Editing a minibinder against ER membrane protein complex subunit 2

The target is ER membrane protein complex subunit 2, from BOP clade.

Target sequence: MAAAATATAAAADDEARLLRLEEQAEHGGGGAWEYLCLVRKLRARRPDPVLRIGLELLNNSSARSRLASEQWTLYEQVAVAAMDCQRLDVAKDCIGVLSKKFPGSARVGKFFWISA

Starting binder sequence, the first reference: SNKPSRKTLKRLVKIIREVIKEHPDDSKEELVAKALKRARKYLDKQDLSPAAKALAMAKFAILAVLVVMGNTDLTDDELVARLAS

The two are predicted to dock like this:
């Protein structure tokens, strides 16, 4: 009983934190990456704010570069959110970037067959 | 027809899973390429307009890359829903 109640309270705290970070990130208060990490941790389904916040982060080249290897996780998260928001153009661009990580990925042909 | 059937979408998801399972030593690029080839061959046999086939292939390619990258834990039902959307 105590363990179950504690787990429920921790989940509620995480959800409240998620919404506070979302508000903060959308209003220029920072915390975009922390928000996106928390969305993944909680498996939250919030595609519209994820797309907006994620794209803003991707479009900031210095912030994106500071993510190093984690920027690829960001591209994946944004791609899924874009599909949920019916923005296949954005999703396609994200997987185009991701496919360049594959061995021999200099080929434009992979992106070509997606767009054809 | 302008929309793939639910059966068709389920088969597309199965293609992704089968390619991964059947080729444990393939690179991610090889897995995606095989999945796309099989999906295109399968969709060409379905009664779908060229526009519907192109849309289905675009959605499939996005999902195949995401599944092969291994960072998403989308279920088969979630994949089907996104192909249908």
């Amino acid at each position: 009983m105590a363990a179950a109640a504690t787990a429920t309270a921790a989940a509620a705290d995480d959800e409240a934190r998620l919404l506070r970070l979302e508000e903060q990130a959308e209003h220029g208060g920072g915390g975009a990456w922390e928000y996106l990490c928390l969305v993944r941790k909680l498996r939250a389904r919030r595609p519209d704010p994820v797309l907006r916040i994620g794209l803003e982060l991707l479009n900031n080249s210095s912030a994106r570069s500071r993510l190093a290897s984690e920027q690829w996780t960001l591209y994946e998260q944004v791609a899924v959110a874009a599909m949920d928001c019916q923005r296949l153009d954005v999703a396609k661009d994200c997987i185009g970037v991701l496919s360049k990580k594959f061995p021999g990925s200099a080929r434009v042909g992979k992106f070509f067959w997606i767009s054809a | 027809s302008n929309k793939p059937s639910r059966k068709t979408l389920k088969r597309l998801v199965k293609i992704i899973r089968e390619v991964i399972k059947e080729h444990p030593d393939d690179s991610k690029e090889e897995l995606v390429a095989k999945a796309l080839k099989r999906a295109r061959k399968y969709l060409d046999k379905q009664d779908l307009s060229p526009a519907a086939k192109a849309l289905a292939m675009a959605k499939f390619a996005i999902l195949a890359v995401l599944v092969v990258m291994g960072n998403t834990d989308l279920t088969d039902d979630e994949l089907v829903a996104r192909l249908a959307s």

Every structure and outcome here is computed, not measured: the effect of each edit is inferred from how favorably a structure prediction model judges the interface.

1. Does a triple mutant, I to F at position 62 and L to M at position 66 in helix 3 with D to H at position 73 in a loop, impair binding of this binder to the target? Yes, predicted binding is badly impaired, and the reference stays. In the reference, I62 sits among the target's M83, A91 and I95, L66 lies against the target's E76, and D73 pairs with the target's R43. The mutant has no dependable modelled placement, so its new contacts can't be read. Losing the acid opposite R43 may contribute, but the three edits can't be separated.

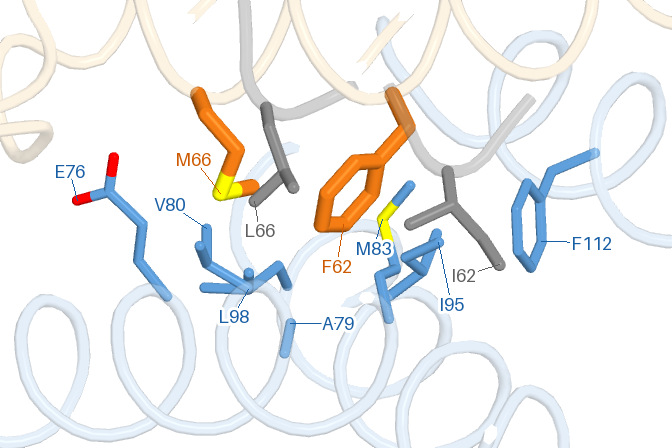
Close-up of I to F at position 62 and L to M at position 66, old side chains gray and new ones orange, with target residues including E76, M83 and I95 in blue. In every panel, a dashed line is a polar contact in that particular model; the text counts only contacts that most of the models share.

2. Does R to E at position 82, in helix 4, weaken or strengthen the association of the binder with the target? It weakens it greatly, by prediction, so the reference is unchanged. R82 forms a salt bridge with the target's D84, although the target's R45, also positive, is close by. The model can't place the mutant reliably. A likely reason is that glutamate gives up the attraction to D84 and puts a second negative charge near it.

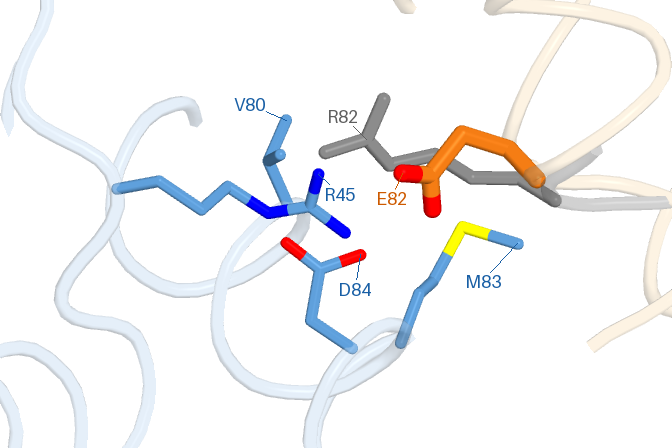
Close-up of R to E at position 82, laid onto the earlier design's pose, with target residues R45, V80, M83 and D84.

3. Is binding lost with L to Q at position 63, in helix 3? Yes, predicted binding declines sharply, and the edit is dropped. L63 rests against the target's M83, a greasy side chain. No trustworthy pose emerges for the mutant. Glutamine is similar in length but polar, so it probably pays a cost for being buried beside methionine.

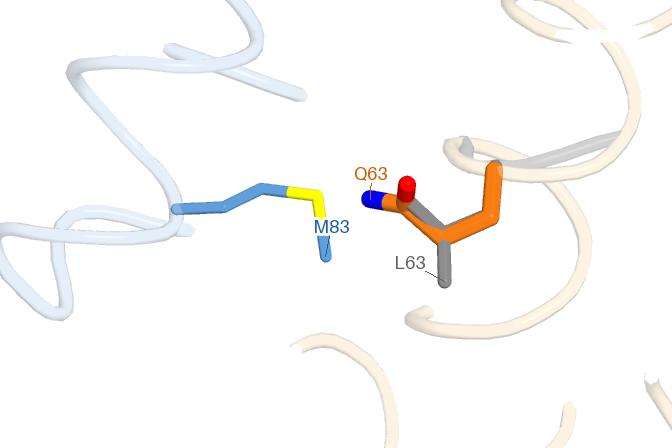
Close-up of L to Q at position 63, laid onto the earlier design's pose, with target residue M83.

4. Would M to I at position 69, in helix 3, together with S to A at position 85, in the loop at the binder's end, make the binder better? Probably, yes: the mutant is predicted to bind better and becomes the reference, carrying both edits. Residue 69 touches the target's F102 before and after, and residue 85 only grazes the target's Q86 either way. Elsewhere, V32 loses its contact with F102, and N71 loses its hydrogen bond to the target's E76. These contacts don't explain the gain, nor do they show which edit matters.

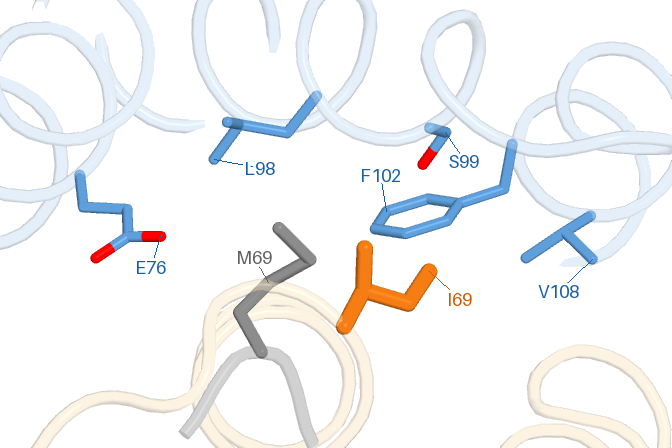
Close-up of M to I at position 69, with target residues including E76, L98, S99 and F102.

5. Does the pair K to I at position 28, in helix 2, and E to D at position 78, in helix 4, impair binding? No; predicted binding is left about where it was, and the reference is kept without these edits. K28 has only a glancing contact with the target's F102, while I28 nestles against it more fully. D78 keeps the salt bridge that E78 makes with the target's R43, as expected when one acid replaces another. The extra greasy contact at position 28 seems to add little overall.

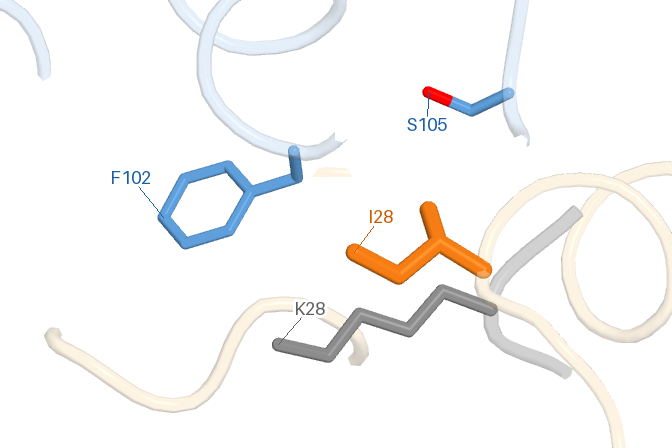
Close-up of K to I at position 28, with target residues F102 and S105.

6. Does R to F at position 82, in helix 4, weaken or strengthen the association? It weakens it greatly, according to the model, and the reference stands. R82 still pairs with the target's D84 in the reference, with R45 nearby. The mutant's pose is too uncertain to interpret. Phenylalanine has no charge to offer D84, which is a plausible reason for the drop.

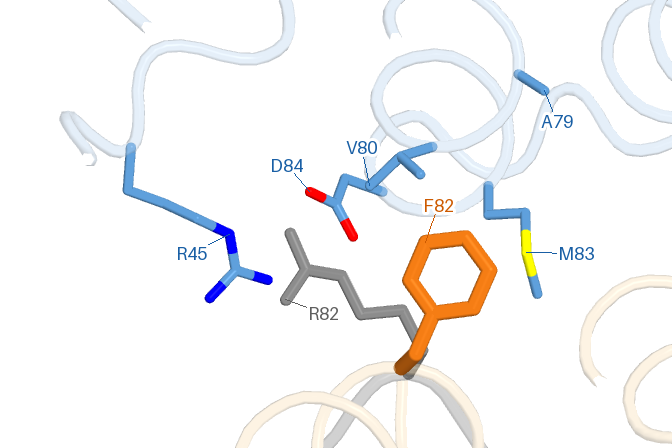
Close-up of R to F at position 82, laid onto the earlier design's pose, with target residues including R45, V80, M83 and D84.

7. Is binding lost with E to H at position 29, in helix 2? No, it's gained, by prediction, and H29 joins the reference. E29 forms a salt bridge with the target's R107 and touches V108. H29 gives up that charge pairing; its side chain instead hydrogen-bonds to the backbone of the target's S99 and lies against F102, P103 and V108. V65 loses a contact with the target's F112. As this is a single edit, the gain belongs to it, perhaps because the new hydrogen bond and wider contact outweigh the lost salt bridge.

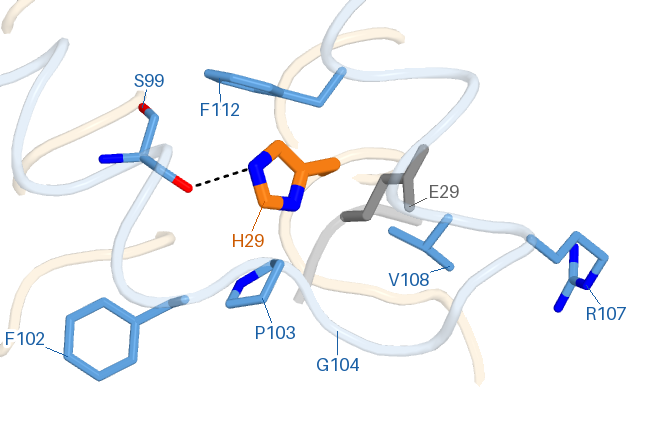
Close-up of E to H at position 29, with target residues including S99, F102, P103, R107 and V108.

8. Would I to M at position 69, in helix 3, with N to D at position 71, in the loop that follows, make the binder better? Probably not; it looks much worse in the prediction, and the reference remains. I69 sits against the target's F102, and the backbone of N71 hydrogen-bonds to the target's E76. The mutant gives no reliable pose. An aspartate near E76 risks repulsion between like charges, though the pair leaves each edit's share unknown.

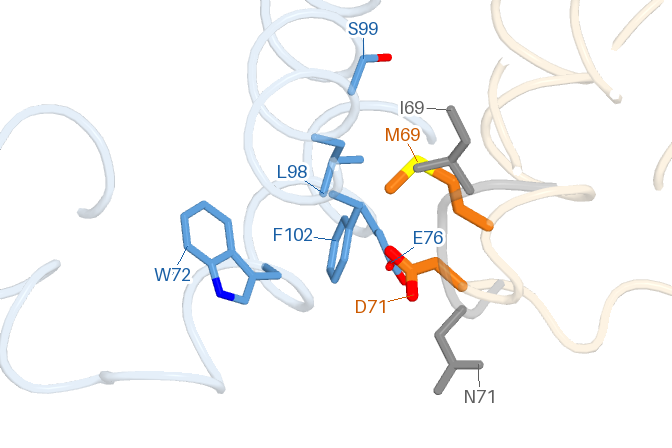
Close-up of I to M at position 69 and N to D at position 71, laid onto the earlier design's pose, with target residues including E76, S99 and F102.

9. Does the pair K to P at position 28, in helix 2, and A to E at position 61, in helix 3, impair binding? No, it improves predicted binding, and both edits enter the reference. K28 has no lasting contact with the target here, and P28 merely brushes F112. A61 skims the target's I95, while E61 settles against it, and I69 also gains contact with the target's L98. Glutamate's longer side chain may help it reach I95, but the credit can't be divided between the two edits.

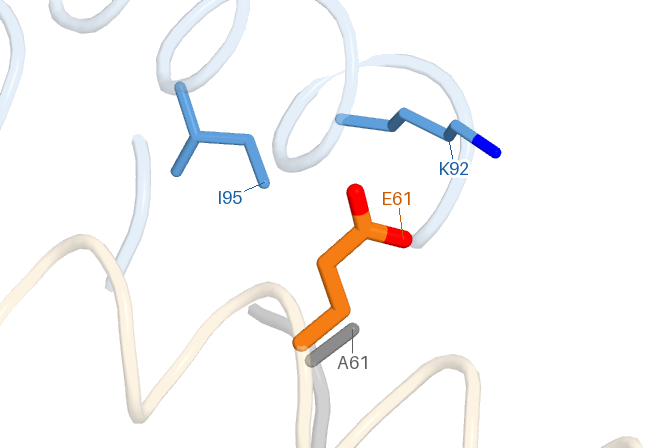
Close-up of A to E at position 61, with target residues K92 and I95.

10. Does a triple mutant, L to K at position 66 in helix 3, D to W at position 73 in a loop and R to A at position 82 in helix 4, weaken or strengthen the association? It weakens it greatly, the model predicts, so none of the three is kept. L66 lies against the target's E76, A79 and I95, D73 pairs with R43, and R82 pairs with D84. The mutant can't be placed with confidence. Both salt bridges lose their binder partner, which may be part of the cause, but the edits aren't separable.

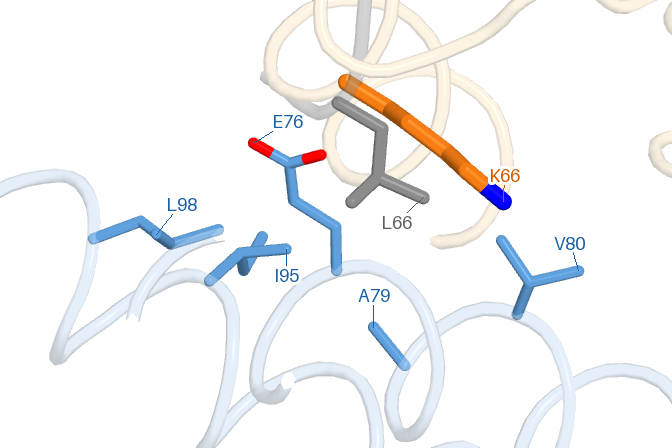
Close-up of L to K at position 66, laid onto the earlier design's pose, with target residues including E76, A79 and I95.

11. Is binding lost with V to I at position 65, in helix 3, plus L to I at position 74, in a loop? Yes, predicted binding declines sharply, and the reference holds. Residue 65 touches the target's I95 before and after, while position 74 loses a faint contact with V80. The binder shifts on the target, and I62 now meets K92. The extra bulk at position 65 may crowd a close fit, but the contacts alone don't account for so large a drop.

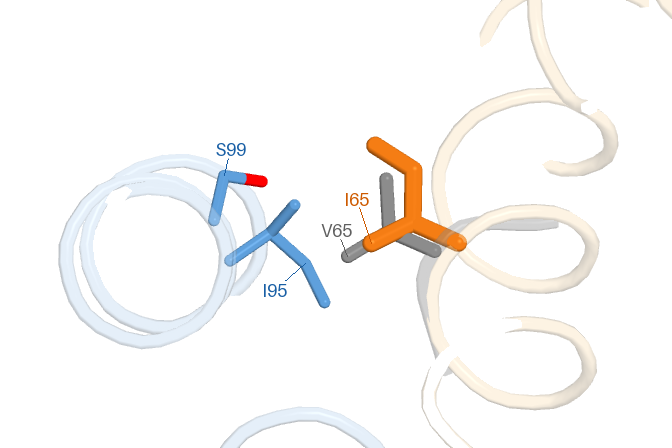
Close-up of V to I at position 65, with target residues I95 and S99.

12. Would A to V at position 58 and I to M at position 69, both in helix 3, along with N to D at position 71, in a loop, make the binder better? Probably, yes: this mutant is predicted to improve on the reference and replaces it, with all three edits. V58 reaches the target's L88, which A58 doesn't. M69 keeps F102, trades L98 for S99, and its backbone hydrogen-bonds to K101. D71 forms a salt bridge with K101, and its backbone bonds to E76 despite the like charge there. P28 now meets F102, the backbone of T72 bonds to E76, and D73 loses its salt bridge with R43. The attraction between D71 and K101 may help, but the gain belongs to the trio.

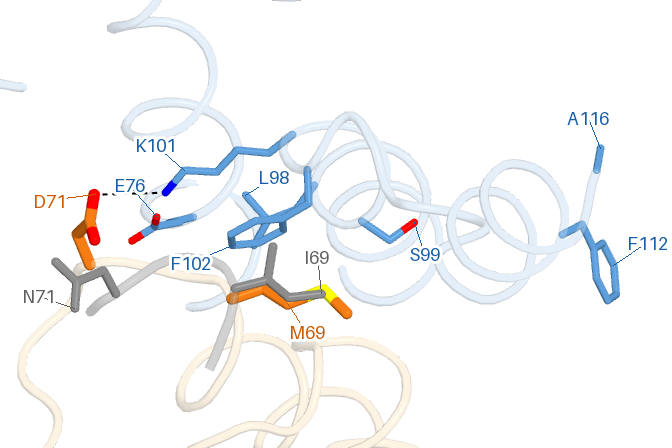
Close-up of I to M at position 69 and N to D at position 71, with target residues including E76, S99, K101 and F102.

13. Does H to Y at position 29, in helix 2, with E to K at position 61, in helix 3, impair binding? Yes, predicted binding is badly impaired, and the reference stays. The H29 side chain hydrogen-bonds to the backbone of the target's S99, and E61 forms a salt bridge with K92 while touching I95. The mutant's pose can't be trusted. Lysine at position 61 would put a positive charge near K92, a plausible source of repulsion, though the tyrosine may matter too.

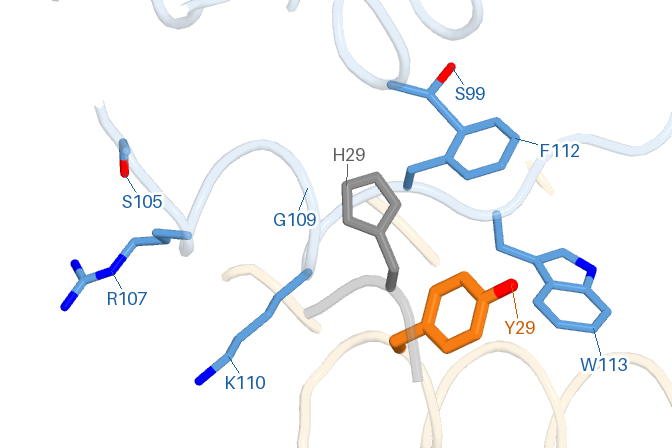
Close-up of H to Y at position 29, with target residues including S99, S105, R107 and F112.

14. Does V to W at position 65, in helix 3, weaken or strengthen the association? It weakens it greatly, by prediction, and V65 is retained. W65 keeps the contact with the target's I95 and adds S99, yet the binder moves. The backbones of D71 and T72 lose their hydrogen bonds to E76, while V58 gains K92 and D73 gains a salt bridge with R43. Tryptophan is much larger than valine, so it probably forces the shift.

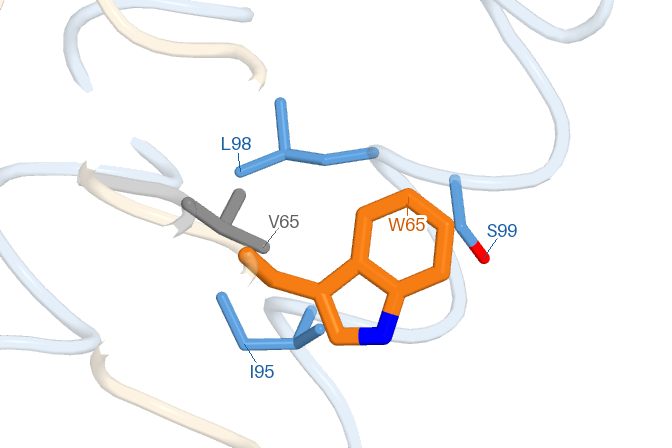
Close-up of V to W at position 65, with target residues I95, L98 and S99.

15. Is binding lost with L to Y at position 63 and L to M at position 66, both in helix 3? Yes, predicted binding declines sharply, and both leucines stay in the reference. L63 rests against the target's M83, and L66 against E76, A79 and I95. No dependable pose is found for the mutant. Tyrosine is bulkier than leucine and carries a polar hydroxyl, so it may fit poorly beside M83, but the pair doesn't isolate it.

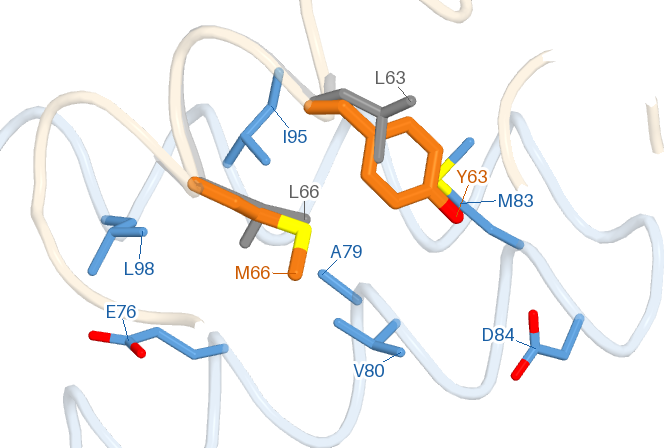
Close-up of L to M at position 66 and L to Y at position 63, laid onto the earlier design's pose, with target residues including E76, A79, M83 and I95.

16. Would H to E at position 29, in helix 2, and D to F at position 71, in a loop, make the binder better? Probably not; it looks much worse in the model, and the reference is unchanged. E29 swaps the contacts with S99 for P103 and a side-chain hydrogen bond to the backbone of G104. F71 touches E76 but loses the salt bridge with K101 and the backbone bond to E76. T72 loses its backbone bond there too, while D73 regains R43. Phenylalanine can't replace the charge facing K101, a likely part of the loss.

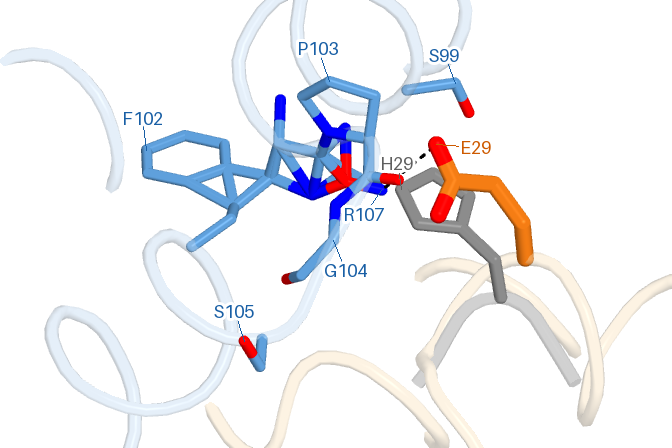
Close-up of H to E at position 29, with target residues including S99, F102, P103 and G104.

17. Does E to L at position 61, in helix 3, with D to N at position 71, in a loop, impair binding? Yes, predicted binding is badly impaired, and neither edit is adopted. L61 keeps the target's I95 and adds F112, but loses the salt bridge with K92. N71 loses its links to E76 and K101 and only grazes L88, and the whole binder sits differently. Removing two negative charges that face lysines is a plausible cause, shared between the edits.

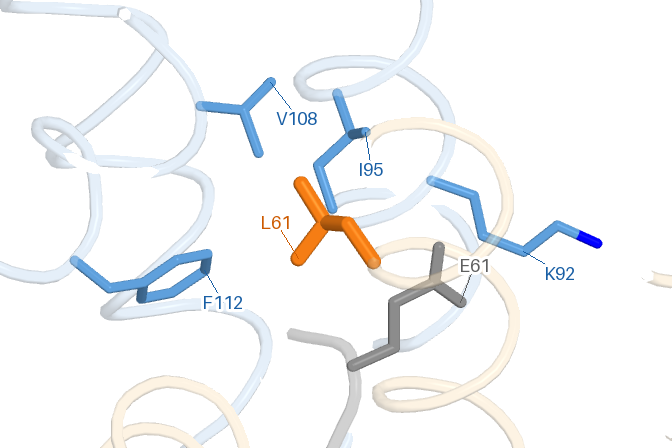
Close-up of E to L at position 61, with target residues K92, I95, V108 and F112.

The overall best is the mutant from paragraph 12, predicted to be far better than the starting design. It carries P28, H29, V58, E61, D71 and A85; position 69 has returned to its original methionine.

Final binder sequence: SNKPSRKTLKRLVKIIREVIKEHPDDSPHELVAKALKRARKYLDKQDLSPAAKALAMVKFEILAVLVVMGDTDLTDDELVARLAA

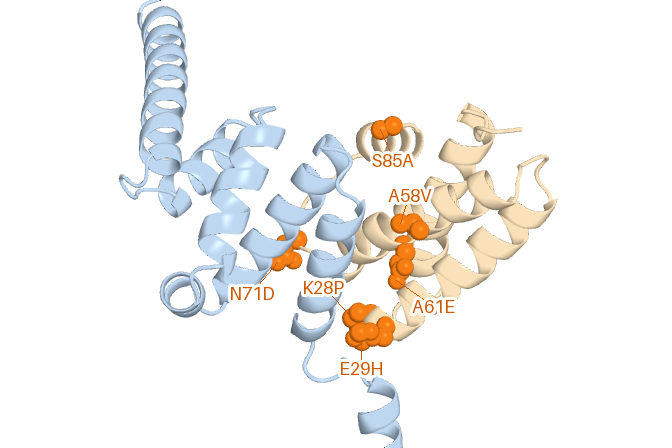
The whole final complex, target pale blue and binder pale orange, with the side chains that differ from the start as orange spheres.

What does this target want from a binder? The predictions favor a greasy strip on helix 3, with I62, L63, V65 and L66 facing the target's M83, A79 and I95. Position 63 needs a nonpolar side chain, since glutamine alone is costly. Position 65 favors compact valine, since tryptophan alone is costly and isoleucine does badly in a pair. Changes at 62 and 66 also fare badly, but only in company, so leucine and isoleucine there are the safer choice rather than a proven need.

Around that strip, charge matters. Position 82 favors arginine opposite D84: glutamate and phenylalanine each fail alone. Acids at 61 and 71 suit K92 and K101, though every test of them is a combination, and D71 fails in one setting and succeeds in another. Histidine at 29 beats glutamate on its own, near S99 and F102. Position 69 accepts methionine or isoleucine, depending on its surroundings, and position 28 looks tolerant. What the predictions warn against is polarity beside M83, bulk at position 65, and losing the positive charge that faces D84.